An arginine, long and positively charged, sits just ahead of a greasy run of alanine, valine and two phenylalanines in a loop of our target, an antibiotic biosynthesis monooxygenase from Actinomycetota. The binder is a nanobody that meets this loop and the helices around it. All structures and binding effects here are computed, not measured, and may be mistaken.

Target: MIMRVWRGWTRPEDAADYERYMEEMALPAYGNVEGNLAVYMARRDDGDRVEFAMFTVWDSIEAIERFAGPDYERAVFFPEDERFLVDKELTVSHYEIYGSR

Starting nanobody: EVQLVESGGGLVQPGGSLRLSCAASGRLSGLDWVGWYRQAPGKGRELVAGIIVANGFKGYADSVKGRFTISRDNAKNTLYLQMNSLRPEDTAVYYCAFMIFLDDEDRLELYTYWGQGTLVTVSS

Backbone model:
């Protein structure tokens, strides 16, 4: 199993709207991909910004490629991300999951 | 170096239909997202519909769901918006937008190209 991690940042005043946008747009996009096992959308305060993180779990790299294409280390951005994000990762991290509870 | 040209706008009565086209030319490798936005007079630009290129997922604004359909002809690099059951509140300039990763050897960047817009007027 593979965990894919992306991060982006909003202003604090935009954070609540961005949460709703991600739930409405991003969750359905993941739900249509065979081999996506889980999606965790998380946030934390980061000084004058709010950091958002997408932790997604996949059964294989091939599953990630069905979502992100052959250049799967690149992030996939949704239409309104440009309006909300003051900073964002253009490439994403991938971890082999070696344990869980 | 990406050029987008919209067409298909015009005057239509409420309940009518229009099909917008967006012809893209230039270097189109690295496409992330393609979509349609609109801007009514005195209002901000808003998303209408879009496609995530890597997986084909289509998203629509709530105000157009069930009435508008986005589609793409990859062979001709053309994006379409079929607009049915048009309402006066759909009156706007419609823009296509292509979001593209630019891999400039040492730096990865994300850039959005915009067309010039096509006017849609819905009025009796």
């Amino acid at each position: 199993m593979i965990m894919r991690v992306w991060r982006g940042w909003t202003r604090p005043e935009d954070a609540a709207d961005y949460e709703r946008y991600m739930e409405e747009m991003a969750l359905p996009a993941y739900g249509n991909v065979e081999g996506n096992l889980a999606v965790y959308m998380a946030r934390r305060d980061d000084g004058d910004r709010v950091e958002f993180a997408m932790f997604t779990v996949w059964d294989s790299i091939e599953a990630i490629e069905r979502f992100a294409g052959p250049d799967y280390e690149r992030a996939v951005f949704f239409p309104e991300d440009e309006r909300f994000l003051v900073d964002k990762e253009l490439t994403v991290s991938h971890y082999e999951i070696y344990g869980s509870r | 170096e990406v050029q987008l040209v919209e067409s298909g706008g015009g005057l239509v009565q409420p309940g009518g239909s229009l099909r917008l086209s967006c012809a893209a030319s230039g270097r189109l490798s690295g496409l992330d997202w393609v979509g349609w936005y609109r801007q009514a007079p005195g209002k901000g630009r808003e998303l209408v519909a879009g496609i995530i290129v890597a997986n084909g997922f289509k998203g629509y604004a709530d105000s157009v769901k069930g009435r508008f359909t986005i589609s793409r002809d990859n062979a001709k690099n053309t994006l379409y918006l079929q607009m049915n059951s048009l309402r006066p509140e759909d009156t706007a300039v419609y823009y296509c937008a292509f979001m593209i990763f630019l891999d400039d050897e040492d730096r990865l960047e994300l850039y959005t190209y915009w067309g010039q817009g096509t006017l849609v007027t819905v009025s009796s």

Numbering runs sequentially along each chain, not by an antibody scheme. Mutations are always in the nanobody, and each candidate is built on and compared with the incumbent, the leading design at that point.

## Candidate 1

Q: Is binding worse or better with leucine in place of Phe57, threonine in place of Gly59 and glycine in place of Leu110? Phe57 rests on target Pro28 and Ala29, Gly59 grazes Met25, and Leu110 covers Phe77.

A: Predicted to be far worse, with no reliable binding arrangement. Shrinking two hydrophobic side chains may be the cause, though no single mutation can be blamed.

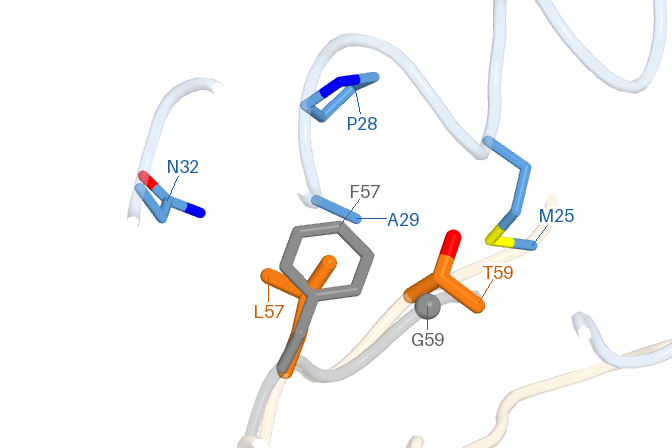
Leucine at 57 and threonine at 59 near target Met25, Pro28 and Ala29, with old side chains gray, new ones orange and target residues blue. These views use one predicted model apiece and draw its polar contacts as dashes; the discussion ignores those that don't recur across predictions.

## Candidate 2

Q: Does tyrosine in place of Phe101 hurt or help? This CDR3 ring lies against target Arg74, Phe77 and Leu90.

A: It helps predicted binding. Tyrosine keeps those contacts and hydrogen-bonds to the backbone of target Ala75. Its hydroxyl probably supplies a polar anchor without sacrificing the ring's fit. This becomes the incumbent.

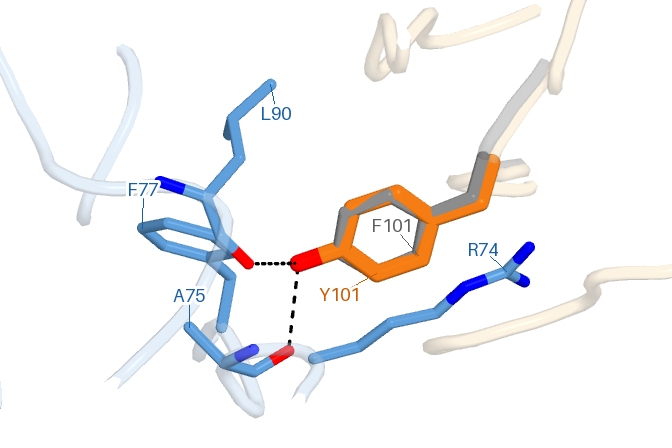
Tyrosine at 101 with target Arg74, Ala75, Phe77 and Leu90.

## Candidate 3

Q: True or false: valine in place of Ile52 and glutamate in place of Tyr101 change binding very little? Ile52 touches target Val76 and Phe78, while Tyr101 meets Arg74, Ala75, Phe77 and Leu90.

A: False; modelled binding deteriorates sharply. Val52 keeps only Phe78. Glu101 forms a salt bridge with Arg74 but abandons the ring's other contacts, and binder Asp32 and Tyr37 lose hydrogen bonds to the target backbone. A charge pair seems poor compensation.

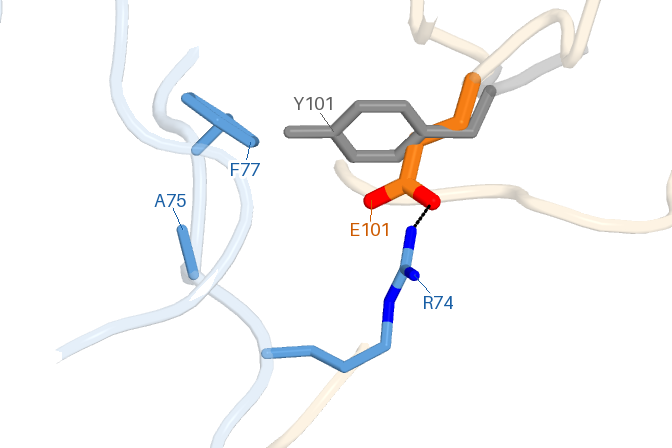
Glutamate at 101 near target Arg74, Ala75 and Phe77, with the old binder laid onto the new pose.

## Candidate 4

Q: Is binding worse or better with glutamine in place of Asp32 and leucine in place of Tyr101? Asp32 hydrogen-bonds to the backbone of target Phe77, and Tyr101 spans Arg74 to Leu90.

A: Much worse, the prediction says. Gln32 only skims the loop, and Leu101 retains just Arg74. Both backbone hydrogen bonds from these positions vanish, suggesting that shape matters beyond being polar or greasy.

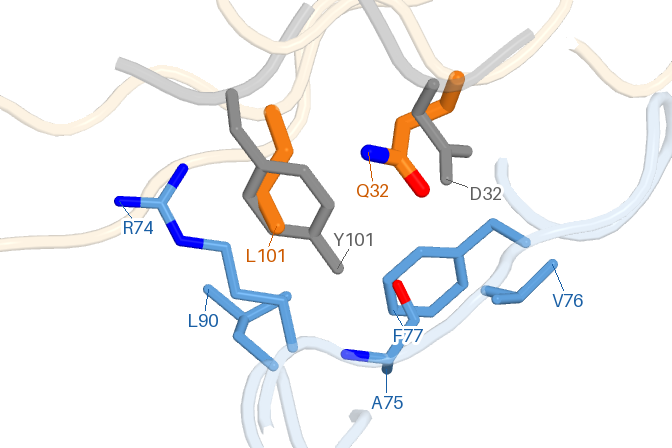
Glutamine at 32 and leucine at 101 beside target Arg74 through Phe77 and Leu90.

## Candidate 5

Q: Does it hurt or help to put isoleucine in place of Ala54, leucine in place of Phe57 and alanine in place of Tyr101? They currently touch target Ala68, the Pro28–Ala29 pair and the Arg74 patch, respectively.

A: It hurts computed binding badly. Ile54 adds target Gly69, but Leu57 loses Pro28 and Ala101 hardly reaches Arg74. Removing two rings likely costs more than the added contact returns.

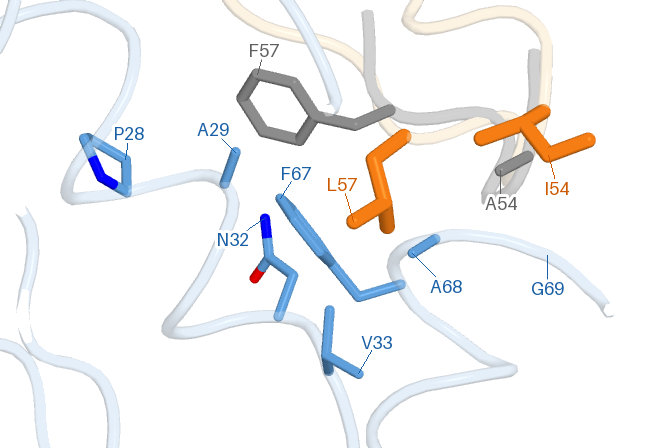
Isoleucine at 54 and leucine at 57 near target Pro28, Ala29, Ala68 and Gly69.

## Candidate 6

Q: True or false: tryptophan in place of Asn55, Tyr101 and Leu108 makes little difference? Asn55 touches target Phe67 and bonds to its backbone; the other two share Arg74 and Leu90.

A: False; predicted binding falls steeply, and no dependable complex emerges. So much added bulk may not fit.

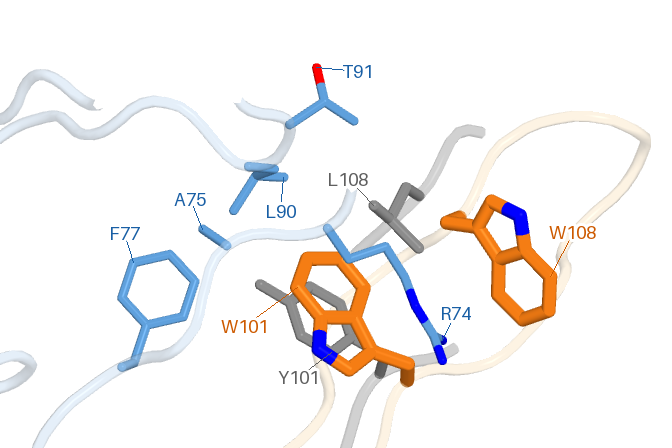
Tryptophans at 101 and 108 near target Arg74, Phe77 and Leu90.

## Candidate 7

Q: Is binding worse or better with tyrosine in place of Phe57, which leans on target Pro28 and Ala29?

A: Neither; the prediction is essentially unchanged. The ring holds the same helix residues, and the hydroxyl finds no evident partner. The incumbent stays.

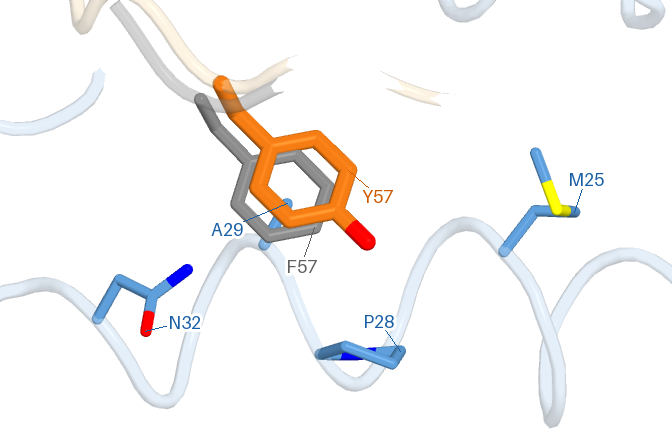
Tyrosine at 57 beside target Met25, Pro28, Ala29 and Asn32.

## Candidate 8

Q: Do isoleucine in place of Asn55 and leucine in place of Asp103 hurt or help? Asn55 bonds to the backbone of target Phe67, and Asp103 forms a salt bridge with Arg74.

A: They hurt predicted binding severely. Ile55 touches target Ala29 and Phe67 but cannot make the side-chain hydrogen bond, and Leu103 finds no lasting partner. Either lost polar link could be responsible.

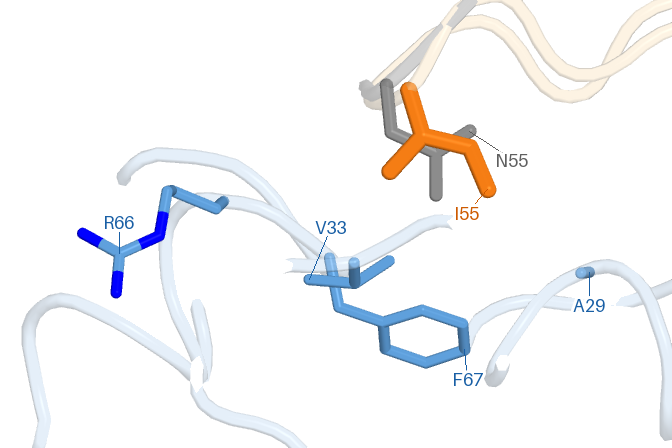
Isoleucine at 55 among target Ala29, Val33, Arg66 and Phe67.

## Candidate 9

Q: True or false: tyrosine in place of Ile52 and tryptophan in place of Tyr101 leave binding much as it is? Ile52 meets target Val76 and Phe78; Tyr101 covers the Arg74 patch and bonds to Ala75.

A: False; modelled binding drops a long way. Tyr52 trades Val76 for Pro79. Trp101 keeps the packing but not the Ala75 bond, and binder Asp32 loses its bond to target Phe77. Larger rings may nudge the loop out of register.

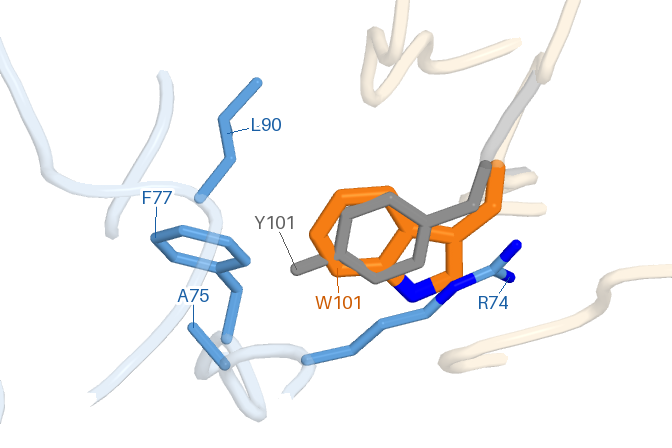
Tryptophan at 101 with target Arg74, Ala75, Phe77 and Leu90.

## Candidate 10

Q: Is binding worse or better with aspartate in place of Phe57, phenylalanine in place of Tyr101 and arginine in place of Leu110? Phe57 touches target Pro28 and Ala29, Tyr101 bonds to Ala75, and Leu110 meets Phe77 and Leu90.

A: Far worse in the prediction, which yields no trustworthy pose. The starting design tolerates Phe101, so suspicion falls mainly on the charges introduced at hydrophobic contacts.

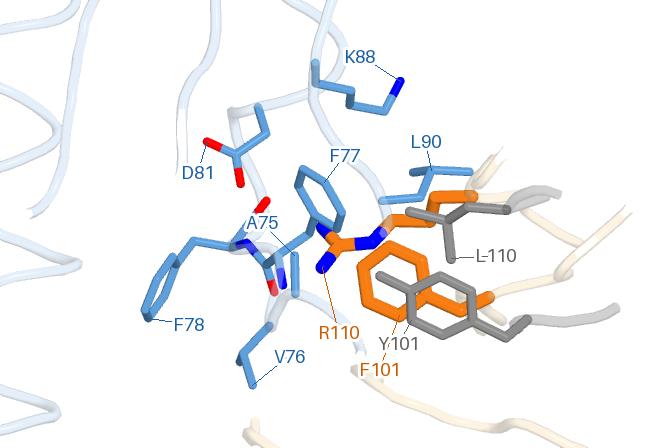
Arginine at 110 and phenylalanine at 101 near target Phe77, Lys88 and Leu90, with the variant laid onto the earlier design's pose.

## Candidate 11

Q: Does tyrosine in place of Asn55, the partner of target Phe67's backbone, hurt or help?

A: It hurts predicted binding. Tyr55 still touches Phe67, and it both contacts target Asn32 and Val33 and bonds to their backbone, yet the original hydrogen bond is gone. The richer contacts do not explain the decline; bulk may be awkward here.

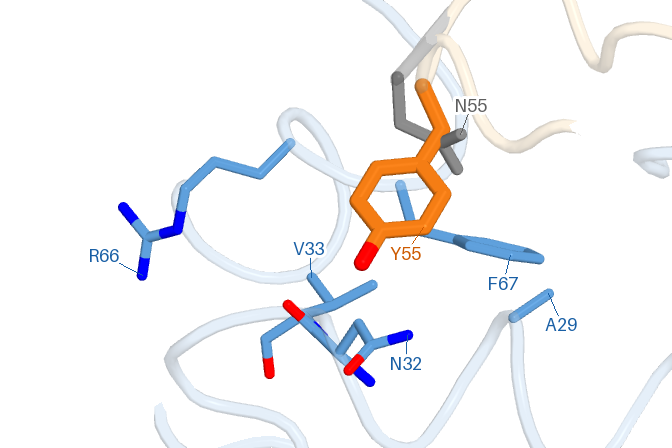
Tyrosine at 55 beside target Asn32, Val33 and Phe67.

## Candidate 12

Q: True or false: leucine in place of Gly30, valine in place of Ala54 and asparagine in place of Asp103 have little effect? Gly30 brushes target Arg74, Ala54 touches Ala68, and Asp103 pairs with Arg74.

A: False; computed binding weakens. Leu30 and Val54 gain no new partners, while neutral Asn103 drifts out of steady contact. The missing salt bridge is a plausible cause, though it is not isolated.

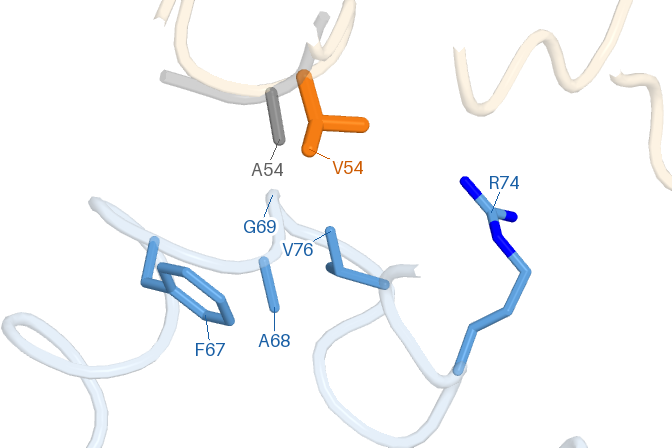
Valine at 54 near target Phe67, Ala68 and Gly69.

## Candidate 13

Q: Is binding worse or better with lysine in place of Gly30, threonine in place of Ile52 and aspartate in place of Tyr101? Gly30 and Tyr101 sit by target Arg74, and Ile52 against Val76 and Phe78.

A: Predicted to be much worse, without a credible pose. Two hydrophobic contacts turn polar, and the lysine could repel Arg74.

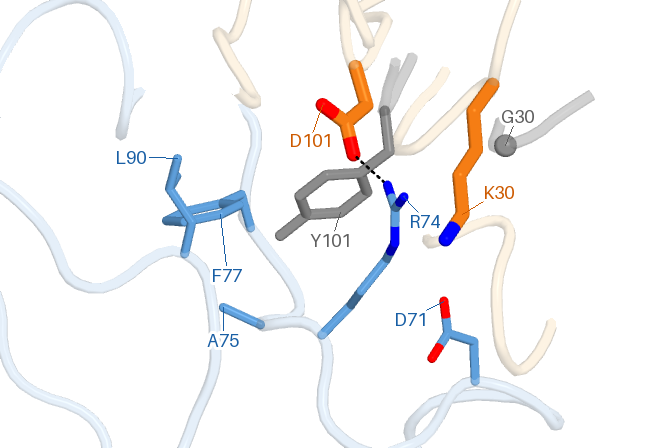
Aspartate at 101 and lysine at 30 near target Asp71, Arg74 and Phe77.

## Candidate 14

Q: Does serine in place of Ala54, which touches target Ala68, hurt or help?

A: Neither, by prediction. Serine keeps Ala68 and bonds to the backbone of target Phe67, perhaps only repaying the cost of shedding water. The incumbent keeps its alanine.

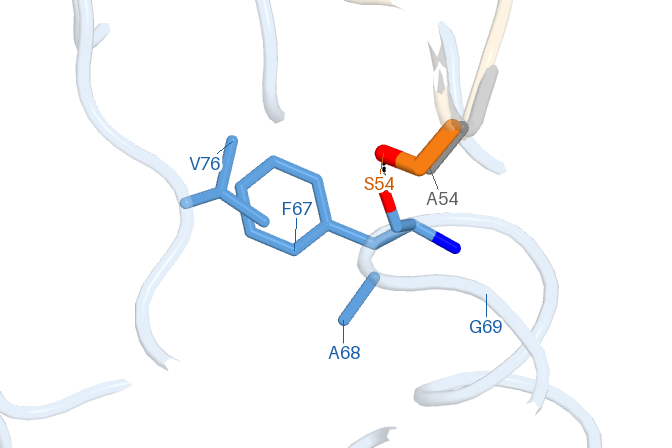
Serine at 54 with target Phe67, Ala68 and Gly69.

## Candidate 15

Q: True or false: serine in place of Trp33, serine in place of Asn55 and tyrosine in place of Phe57 change little? Trp33 rests on target Pro79, Asn55 bonds to Phe67, and Phe57 touches Pro28 and Ala29.

A: False; predicted binding improves. Ser33 bonds to the backbone of target Phe77 and touches Phe78, while Ser55 makes only glancing contact. Tyr57 now also reaches target Asn32 and Phe78, and binder Tyr37 gains contact with Glu80, although Tyr101 slips off Phe77.

Tyr57 alone made no difference, so the smaller side chains may let the surfaces settle together differently. All three mutations enter the incumbent.

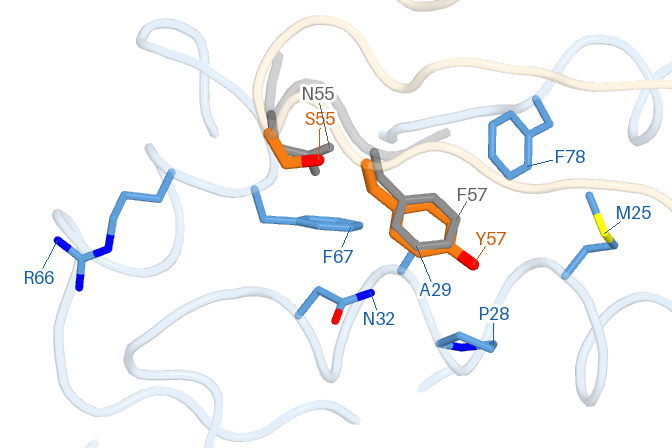
Tyrosine at 57 and serine at 55 near target Pro28, Ala29, Asn32, Phe67 and Phe78.

## Candidate 16

Q: Is binding worse or better with serine in place of Gly50 and arginine in place of Ser55? Gly50 just reaches target Phe78, and Ser55 skims Val33, Arg66 and Phe67.

A: Worse, as modelled. Ser50 touches target Pro79, and Arg55 bonds to the backbone of Ala29 and Gly31 while lying against Val33 and Phe67. However, binder Tyr37 loses its packing and backbone bond with target Glu80, and Ile52 loses Val76. Extra volume may disturb the wider fit.

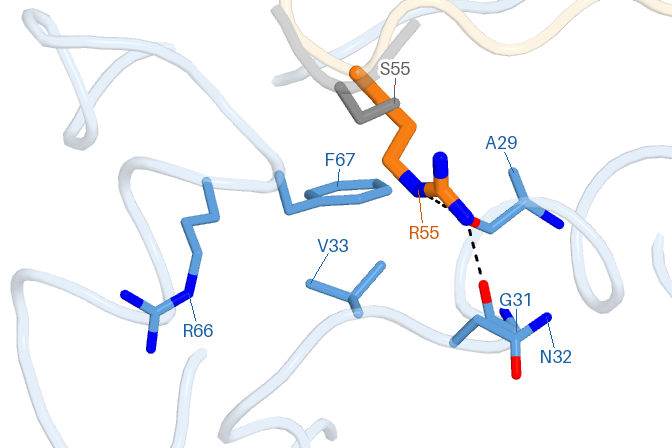
Arginine at 55 near target Ala29, Gly31, Val33 and Phe67.

## Candidate 17

Q: Do leucine in place of Ile52 and leucine in place of Thr112 hurt or help? Ile52 touches target Val76 and Phe78, and Thr112 hydrogen-bonds to Glu82.

A: They help predicted binding. Leu52 keeps both partners, while Leu112 gives up the hydrogen bond to lie against target Pro79 and Glu82. Better hydrophobic coverage is a likely reason, but the credit belongs to the pair. Both are carried forward.

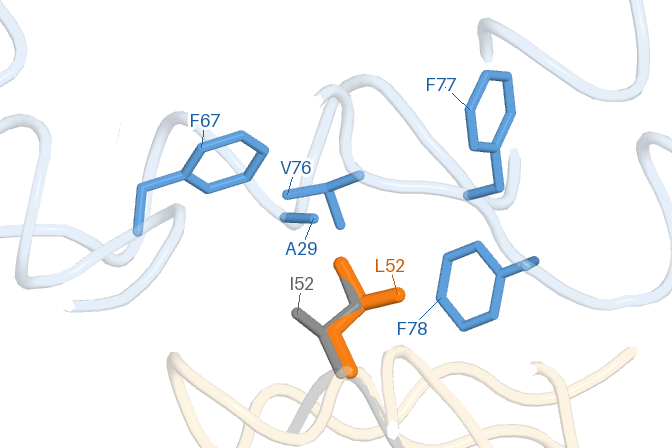
Leucine at 52 with target Val76, Phe77 and Phe78.

## Candidate 18

Q: True or false: asparagine in place of Asp32, which bonds to the backbone of target Phe77, changes binding very little?

A: True, according to the prediction. The bond survives, suggesting that length and geometry matter more here than charge. The incumbent keeps Asp32.

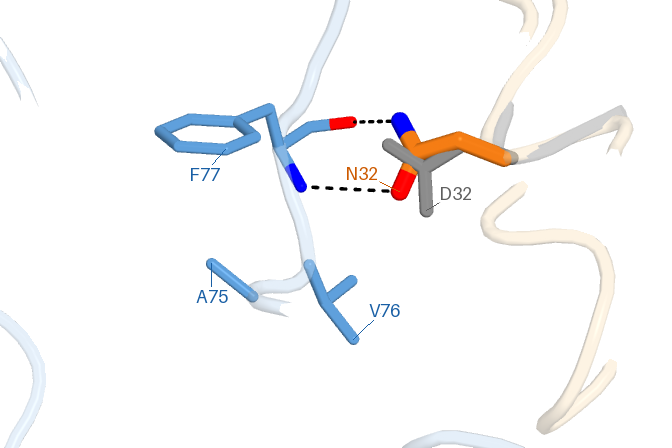
Asparagine at 32 beside target Ala75, Val76 and Phe77.

## What this target wants

The best design is candidate 17, carrying Ser33, Leu52, Ser55, Tyr57, Tyr101 and Leu112. It has a confidently modelled interface and is predicted to bind far better than the start.

Final nanobody: EVQLVESGGGLVQPGGSLRLSCAASGRLSGLDSVGWYRQAPGKGRELVAGILVASGYKGYADSVKGRFTISRDNAKNTLYLQMNSLRPEDTAVYYCAFMIYLDDEDRLELYLYWGQGTLVTVSS

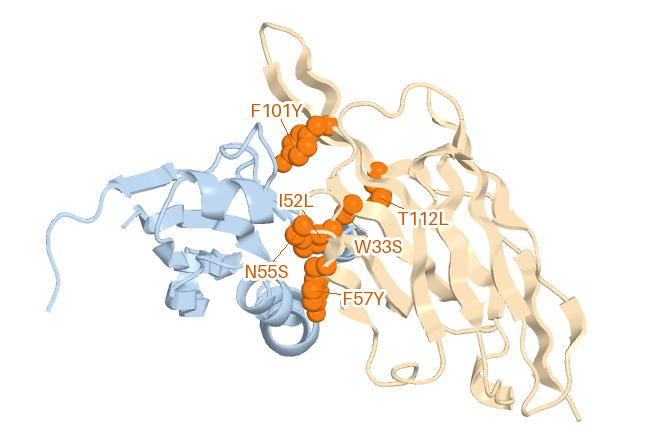
The final complex, with the target pale blue, the binder pale orange and side chains that differ from the start as orange spheres.

The predictions favor covering the target's loop from Arg74 to Pro79 with hydrophobic side chains while hydrogen-bonding to its backbone. Binder Tyr101 does both, and is the only mutation shown to help on its own. Aspartate or asparagine at binder position 32, together with Ser33, anchors the backbone of target Phe77, while Asp103 offers Arg74 a negative charge.

Around that core, the favored design has leucines at 52 for target Val76 and Phe78, at 108 for Arg74, at 110 for Phe77 and Leu90, and at 112 for Pro79. It keeps an aromatic ring at 57 against the helix bearing Pro28, small residues at 54 and 55, and framework Tyr37 and Leu47 against target Glu80.

The predictions argue against bulk at 55, removing the charge at 103, swapping Tyr101 for other residues, and putting charges at hydrophobic contacts, though most of these warnings come from combined mutations. Added contacts seem worthwhile only when the rest of the interface still fits.